# Changing a nanobody against a bacterial phosphatase domain

The target is a bacterial phosphotyrosine protein phosphatase I domain-containing protein.

Target sequence: MNLMLNGLTNSKDTFSIQSRWFSQGGYFPPFLIFMNALFICSRNQWRSPTAETVFRRYPNVQARSAGTSPNARHTVSINDIAWADKIFVMEQKHKSRLQAQFPRALQYKEMIVLDIPDDYRYMDEELIEILKESVEPYLSR

Starting nanobody, numbered sequentially: QVQLVESGGGLVQVGGSLRLSCVVSGSDFSLDDVGWYRQAPGKRREMVADIDPTGFKTYAGSVKGRFTISRDNAKKTSYLQMNNVKPEDTGVYYCRLEEGISYWGQGTQVTVSS

Predicted structure:
């Protein structure tokens, strides 16, 4: 293990670390890019928590969810916006609300409108399928 | 049970005005997003306007400057004021209440004639 006590790296230690990664039936590829995905709906009750639960299981994705309403389970904050690499909103009105509230924080953020209607409860199987189809293309790039 | 009843639809001349109302029962109303959507024959239902519990209003680009959404929480009612209507505003107008999941009214027909 490479828990550094004082920077004592030599070729033997470096080789051992690389061998352990390969022998575990895989490797930690240097091209594995973590993405911070923020999912937004109005109340943060059904659609966006489903997205959070689904995508946090992806090995290269960290997921959060929030709502635009002050009555949401977790109302979106500037810290959430700053944390996100990509922001997925369920409807156009959510994009408009975020842009009005956080114009400077969103200036260079990619925001994707999924157009997923508020017809689903938490972890509905049809919602999960729609989310995977709509979101996965953005997670690889 | 949540119920939404739209009213105020009808025939209106191009350039005229019409006011739609949506009365909600069976819900607190004041905590929920309220929206107006429309559907023309052969087209998808589209958002026209939305107003959240804080009064923040969102409009489709095609109606900005012509339509105004409002809400009266005491009467559990949302209004859509339609001014300077155009033929493309013709369709069935639906009220939407977003109370965790969406509830919809049965719709009211608006027909814009020349």
């Amino acid at each position: 293990m490479n828990l550094m006590l004082n920077g004592l790296t030599n070729s033997k230690d470096t080789f051992s670390i690389q061998s352990r990664w390969f022998s575990q039936g895989g490797y930690f590829p240097p091209f594995l890019i973590f993405m911070n995905a923020l999912f937004i709906c109005s109340r943060n009750q059904w659609r966006s928590p489903t997205a959070e639960t689904v995508f946090r299981r992806y090995p290269n994705v960290q997921a959060r969810s929030a709502g635009t309403s002050p009555n949401a389970r977790h109302t979106v904050s500037i810290n959430d916006i700053a944390w996100a690499d990509k922001i997925f909103v369920m409807e156009q009105k959510h994009k408009s609300r975020l842009q009005a509230q956080f114009p400077r924080a969103l200036q260079y953020k990619e925001m994707i409108v999924l157009d997923i209607p508020d017809d689903y409860r938490y972890m509905d199987e049809e919602l999960i399928e729609i989310l995977k189809e709509s979101v996965e293309p953005y997670l690889s790039r | 049970q949540v119920q939404l009843v739209e009213s105020g639809g009808g025939l209106v001349q191009v350039g005229g005005s019409l006011r739609l109302s949506c009365v909600v029962s069976g819900s607190d109303f004041s905590l929920d997003d309220v929206g107006w959507y429309r559907q023309a024959p052969g087209k998808r239902r589209e958002m026209v306007a939305d107003i959240d519990p804080t009064g923040f209003k969102t409009y489709a680009g095609s109606v900005k400057g012509r339509f105004t959404i409002s809400r009266d929480n005491a009467k559990k009612t949302s209004y859509l004021q339609m001014n300077n209507v155009k033929p493309e505003d013709t369709g069935v107008y639906y009220c939407r209440l977003e109370e965790g999941i969406s509830y919809w009214g049965q719709g009211t027909q608006v027909t814009v004639s020349s």

All structures and binding changes here are computational predictions, not experimental observations.

## Leu31 to Met, Asp33 to Arg

Judge the design with Leu31 to Met and Asp33 to Arg: does binding drop?

Prediction: Yes, it drops sharply.

In the starting binder's CDR1 loop, Leu31's backbone hydrogen-bonds to target Asn71, while Asp33 hydrogen-bonds to target Ser42 and forms salt bridges with Lys93 and Arg97. The variant has no reliable pose, plausibly because arginine repels those positive residues. The start remains the working design.

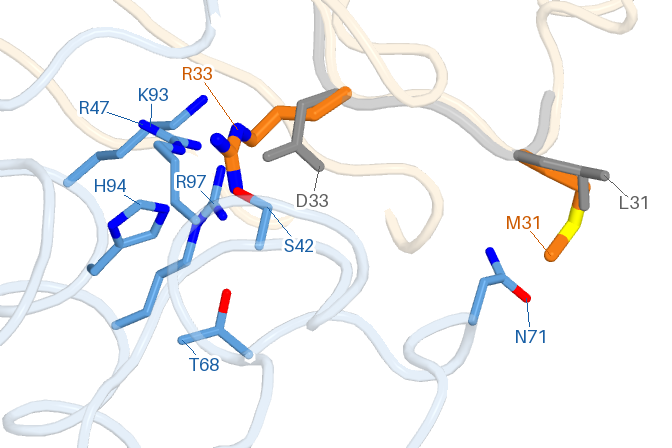
Asp33 to Arg and Leu31 to Met on the earlier pose near target Asn71, Lys93 and Arg97, with old side chains gray, new ones orange and target residues blue. These views use one predicted model apiece and draw its polar contacts as dashes; the text goes by what most predictions agree on, which may be fewer bonds.

## Leu31 to Ile, Phe56 to Leu

After Leu31 to Ile and Phe56 to Leu, does binding go down?

Prediction: Yes, it goes down.

In CDR2, Phe56 rests against target Arg97 and Ala100, but the smaller leucine reaches only Arg97. Binder residue 31's backbone bond also moves from target Asn71 to Arg43, so either change could be responsible.

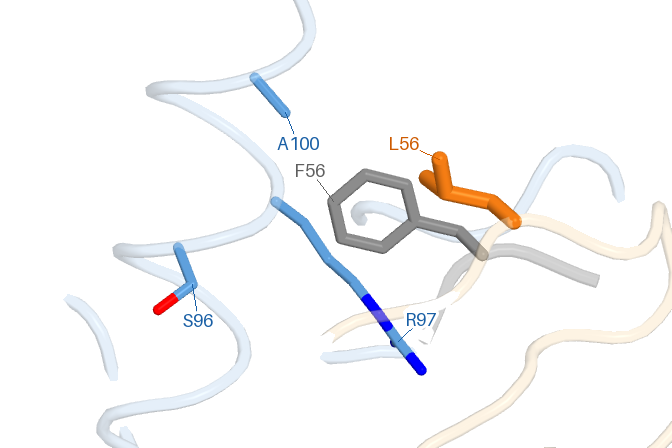
Phe56 to Leu beside target Ser96, Arg97 and Ala100.

## Asp32 to Ser, Gly100 to Ala

Would Asp32 to Ser and Gly100 to Ala disrupt binding?

Prediction: Yes, binding weakens.

Alanine gives CDR3 a contact with target Trp46, which glycine only grazes. That apparently fails to offset the loss of binder Asp32's salt bridge to target Arg43.

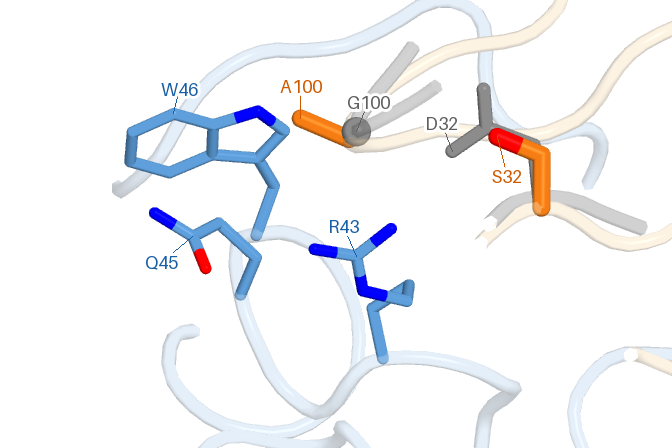
Gly100 to Ala and Asp32 to Ser near target Arg43 and Trp46.

## Asp32 to Asn, Lys57 to Pro

Would Asp32 to Asn and Lys57 to Pro make binding worse or better?

Prediction: Neither, so the working design stays.

Asparagine replaces the salt bridge to target Arg43 with a hydrogen bond, which may be enough. Binder position 57 has no lasting target contact before or after.

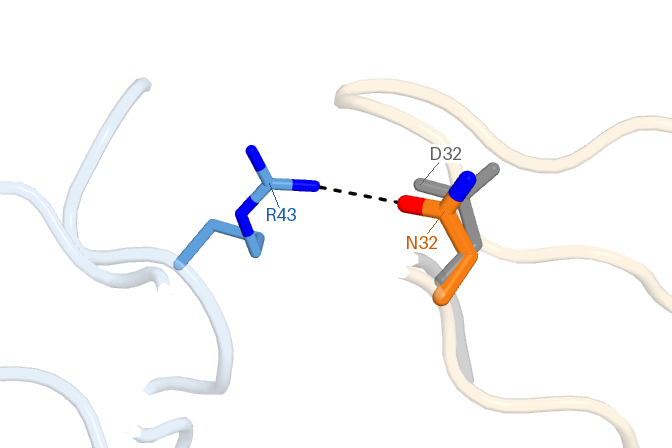
Asp32 to Asn beside target Arg43.

## Asp33 to Lys, Thr58 to Tyr

Consider Asp33 to Lys with Thr58 to Tyr: does binding drop?

Prediction: Yes, steeply.

No dependable pose emerges. Lysine probably repels Asp33's target partners, Lys93 and Arg97, and tyrosine may crowd the spot where CDR2's Thr58 meets Lys93.

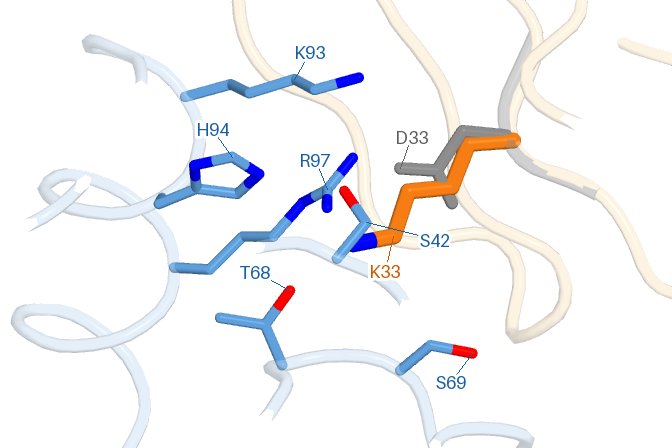
Asp33 to Lys on the earlier pose, near target Lys93 and Arg97.

## Asp50 to Tyr, Phe56 to Met

After Asp50 to Tyr and Phe56 to Met, does binding fall?

Prediction: Yes, it falls a long way.

Tyrosine cannot replace the salt bridges from CDR2's Asp50 to target Lys93 and Arg97, and methionine lacks Phe56's flat ring. Without a trustworthy pose, both explanations are tentative.

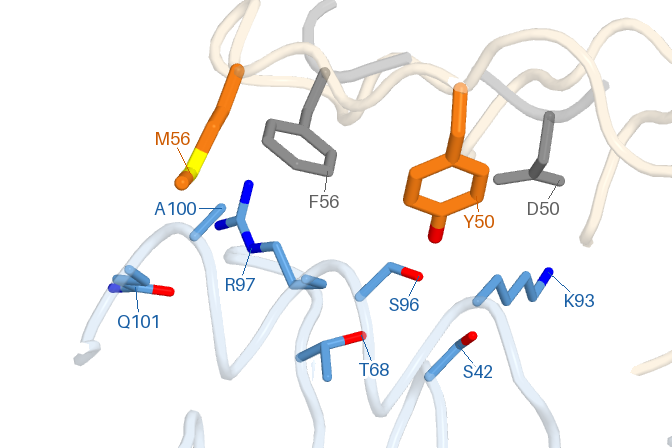
Phe56 to Met and Asp50 to Tyr near target Lys93, Arg97 and Ala100.

## Asp33 to Thr, Asp50 to Glu

Would Asp33 to Thr and Asp50 to Glu disrupt binding?

Prediction: Yes, severely.

Both aspartates pair with target Lys93 and Arg97. Threonine removes a charge, while glutamate pushes one farther out. The variant cannot be placed reliably, hinting that charge, reach or both matter here.

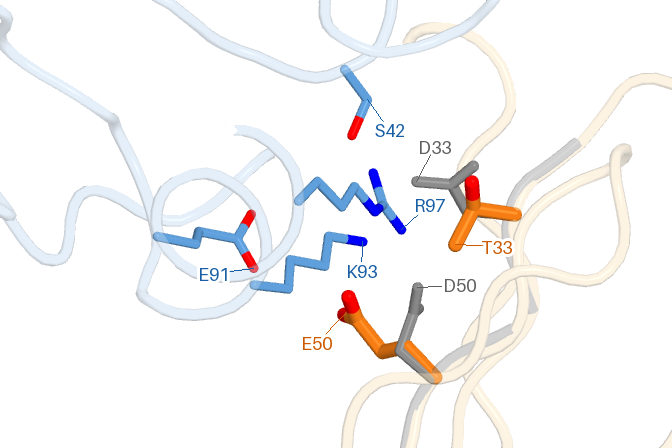
Asp33 to Thr and Asp50 to Glu on the earlier pose, near target Lys93 and Arg97.

## Thr58 to Asp, Ile101 to Leu

Hypothetically, would Thr58 to Asp and Ile101 to Leu make binding worse or better?

Prediction: Better. This becomes the working design.

Binder position 58 trades packing against target Lys93 for a hydrogen bond to Ser96 on the same helix. In CDR3, leucine settles against target Trp46 and Arg121, which isoleucine only brushes. Either gain could matter. Meanwhile, target Arg97 switches its salt bridging from binder Asp33 and Asp50 to Asp52.

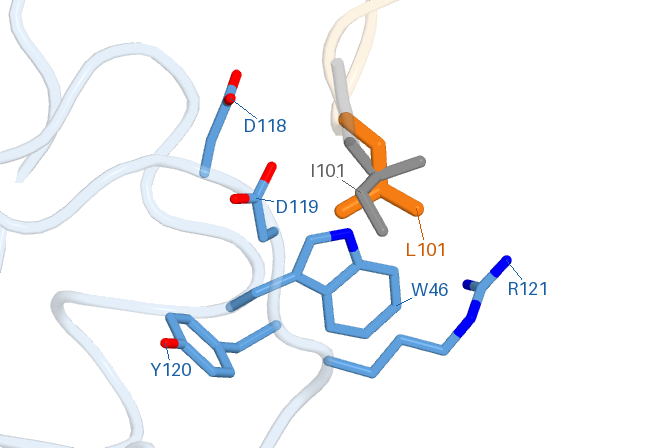
Ile101 to Leu near target Trp46, Tyr120 and Arg121.

## Leu31 to Lys, Glu98 to Asp

Judge Leu31 to Lys with Glu98 to Asp: does binding drop?

Prediction: No, it climbs, and both changes carry forward.

Lys31 adds packing against target Asn71 but loses a backbone bond to Arg43. In CDR3, the shorter Asp98 keeps target Ser42 and Lys93 as partners while releasing Arg47. Binder Leu101 also gains contact with target Tyr120, so improved packing may explain the result.

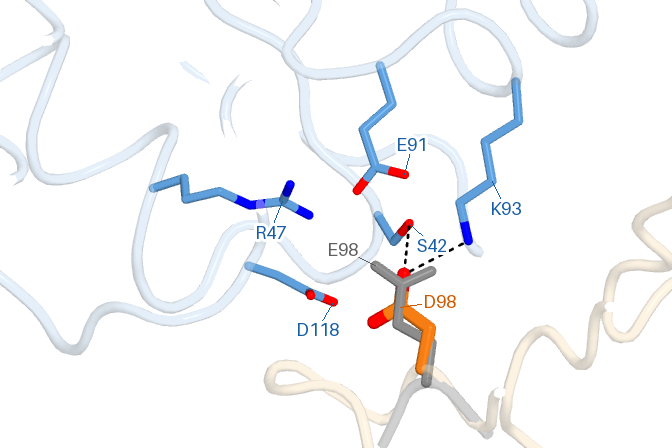
Glu98 to Asp near target Ser42, Arg47 and Lys93.

## Asp58 to Val, Ser102 to Asn

After Asp58 to Val and Ser102 to Asn, does binding go down?

Prediction: Yes, by a large margin.

Asp58's hydrogen bond to target Ser96 disappears, as do those from CDR3's Ser102 to target Asp118. Both replacements hardly reach the target, and this design alone cannot separate their effects.

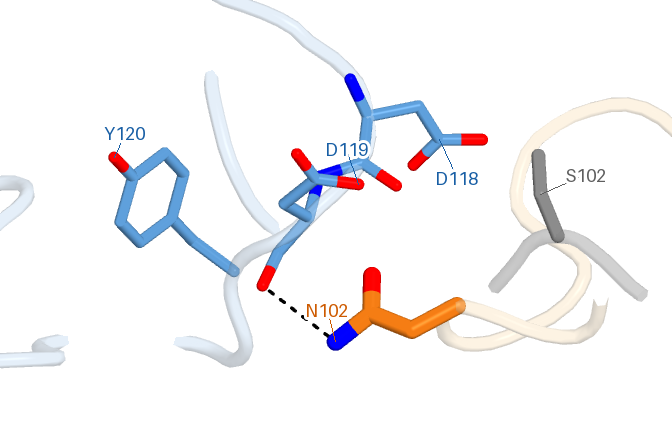
Ser102 to Asn near target Asp118, with the old binder overlaid on the new pose.

## Asp58 to Val

Would Asp58 to Val alone disrupt binding?

Prediction: No, binding looks undisturbed. The working design keeps Asp58.

Valine lies against target Ser96 and Arg97, perhaps compensating for the lost hydrogen bond. The previous drop therefore seems to involve Ser102 to Asn, at least in that pairing.

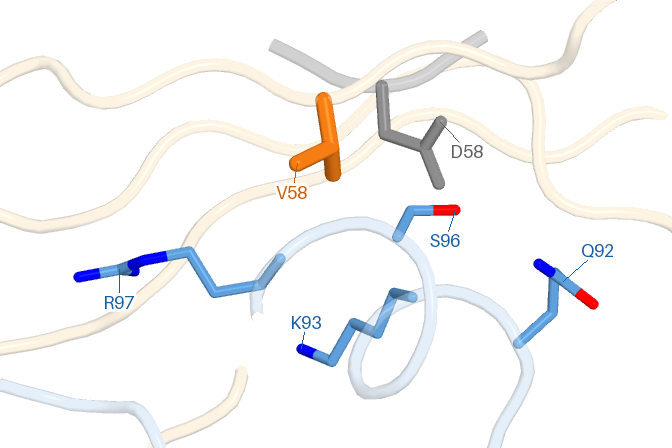
Asp58 to Val near target Ser96 and Arg97.

## Gly100 to Arg, Ser102 to Asn

Would Gly100 to Arg and Ser102 to Asn make binding worse or better?

Prediction: Better. Both join the working design.

The local contacts do not explain this: Arg100 sits near the similarly charged target Arg43, and Asn102 loses hold of target Asp118. Shifts elsewhere may help, as binder Met47 meets target Lys93 and binder Pro53 meets target Pro70. Asn102's effect appears to depend on its company.

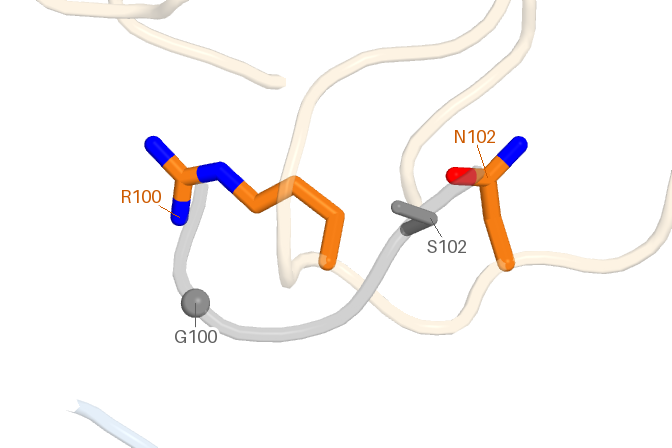
Gly100 to Arg and Ser102 to Asn, with the old binder overlaid on the new pose.

## Asp98 to Glu, Glu99 to Asp

Consider Asp98 to Glu with Glu99 to Asp: does binding drop?

Prediction: Yes, sharply.

CDR3's Glu99 reaches into a target loop, hydrogen-bonding to the backbone of Ser42, Arg43 and Gln45 and pairing with Arg47. The shorter aspartate keeps the salt bridge but loses the Ser42 and Gln45 bonds, suggesting that reach matters. Binder position 98 also loses its bond to target Ser42.

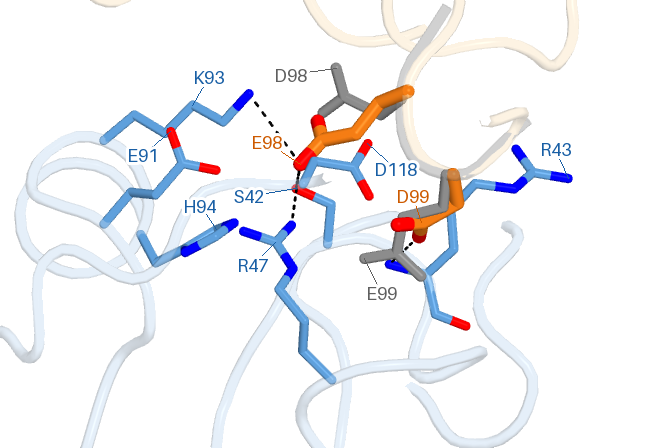
Glu99 to Asp and Asp98 to Glu near target Ser42, Arg43 and Arg47.

## Glu99 to Tyr, Leu101 to Glu

After Glu99 to Tyr and Leu101 to Glu, does binding fall?

Prediction: Yes, steeply.

There is no convincing pose. Bulky, neutral tyrosine probably cannot mimic Glu99 in the target loop, while glutamate puts a charge where Leu101 covers target Trp46 and Tyr120.

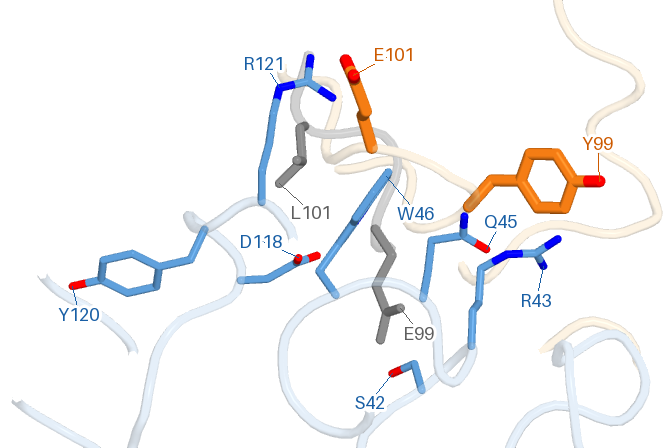
Glu99 to Tyr and Leu101 to Glu on the earlier pose, near target Ser42, Trp46 and Tyr120.

## Pro53 to Val

Would Pro53 to Val disrupt binding?

Prediction: No, it enhances binding and carries forward.

Both side chains touch target Pro70, so the benefit may come from freeing CDR2 of proline's backbone constraint. Binder Asp32 regains its salt bridge to target Arg43, and Phe56 its contact with target Ser96, although Asp50 loses its bridge to target Lys93.

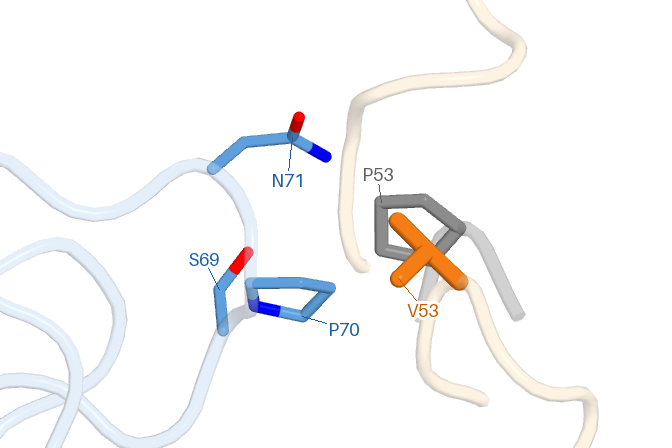
Pro53 to Val beside target Ser69, Pro70 and Asn71.

## Asp52 to Tyr, Asp58 to Trp

Hypothetically, would Asp52 to Tyr and Asp58 to Trp make binding worse or better?

Prediction: Much worse.

The aspartates contact target Arg97 and Ser96. Their replacements meet target Met123 and Lys132 in a different pose, suggesting that the large rings together fit poorly at the original site.

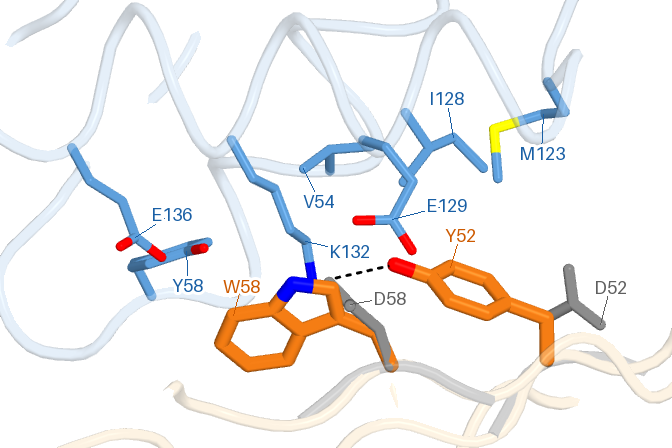
Asp58 to Trp and Asp52 to Tyr near target Met123 and Lys132, with the old binder overlaid on the new pose.

## Asp50 to Glu, Asp52 to Asn

Judge Asp50 to Glu with Asp52 to Asn: does binding drop?

Prediction: Yes, heavily.

Asp50 forms a salt bridge with target Arg97, and Asp52 leans against it. Lengthening one and neutralizing the other leaves no reliable pose, so this patch may demand precisely placed charge.

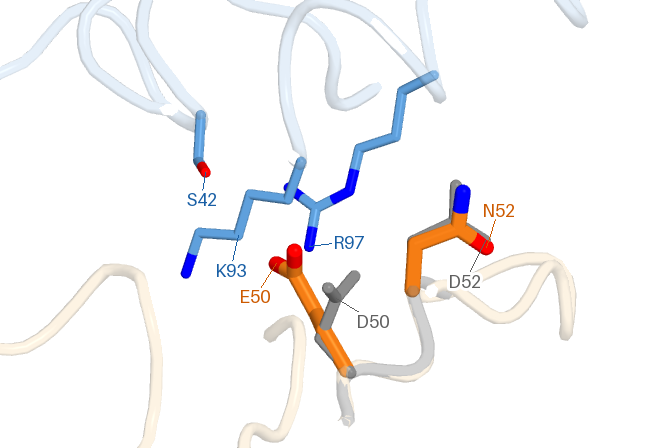
Asp50 to Glu and Asp52 to Asn on the earlier pose, near target Lys93 and Arg97.

## Asp33 to Asn, Phe56 to Ser

After Asp33 to Asn and Phe56 to Ser, does binding go down?

Prediction: Yes, a long way.

Neutral asparagine loses the salt bridge to target Arg97, and little serine gives up Phe56's packing across target Ser96, Arg97 and Ala100. Both losses probably loosen the hold on this helix.

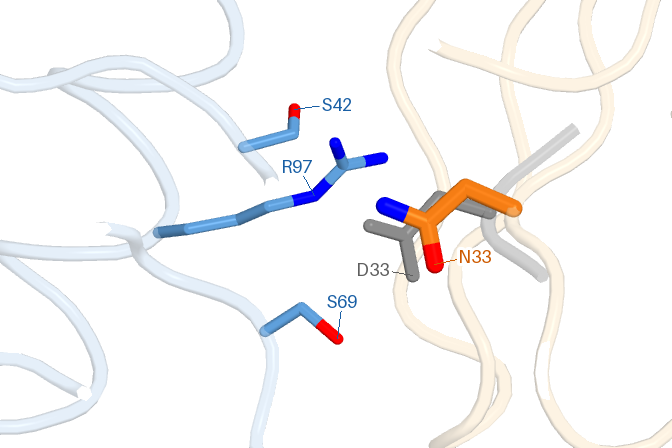
Asp33 to Asn near target Ser42, Ser69 and Arg97.

## The final design

The best design overall comes from the Pro53 to Val step and is predicted to bind far better than the start. It also carries Leu31 to Lys, Thr58 to Asp, Glu98 to Asp, Gly100 to Arg, Ile101 to Leu and Ser102 to Asn.

Final sequence: QVQLVESGGGLVQVGGSLRLSCVVSGSDFSKDDVGWYRQAPGKRREMVADIDVTGFKDYAGSVKGRFTISRDNAKKTSYLQMNNVKPEDTGVYYCRLDERLNYWGQGTQVTVSS

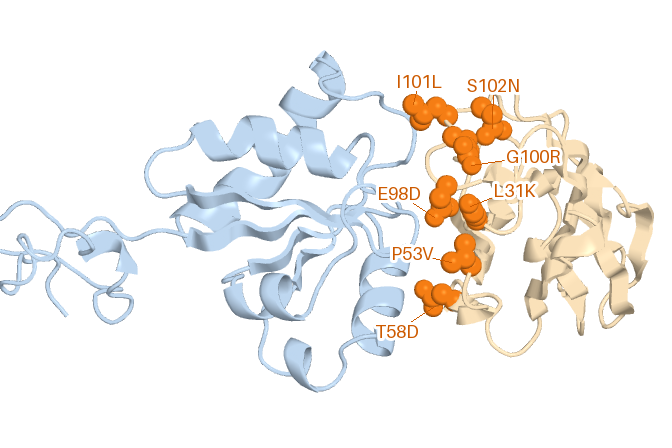
The final complex, with the target pale blue, the binder pale orange and changed side chains as orange spheres.

## What this target wants

The predictions favor short acidic side chains at binder positions 33, 50, 52 and 98, facing target Lys93 and Arg97, and the longer glutamate at 99, reaching the backbone of the target's Ser42 loop. Binder position 32 seems to need a polar group that reaches target Arg43.

They also favor packing from binder Phe56 against the target helix, Leu101 against target Trp46 and Tyr120, and Val53 against target Pro70. Position 58 accepts aspartate or valine.

The predictions disfavor designs that reverse or remove Asp33's charge, enlarge Asp50, replace Glu99, lose Phe56's ring or add bulky aromatics at 52 and 58. These warnings come from paired changes, so each residue's share is an inference. Of the predicted gains, only Pro53 to Val is isolated.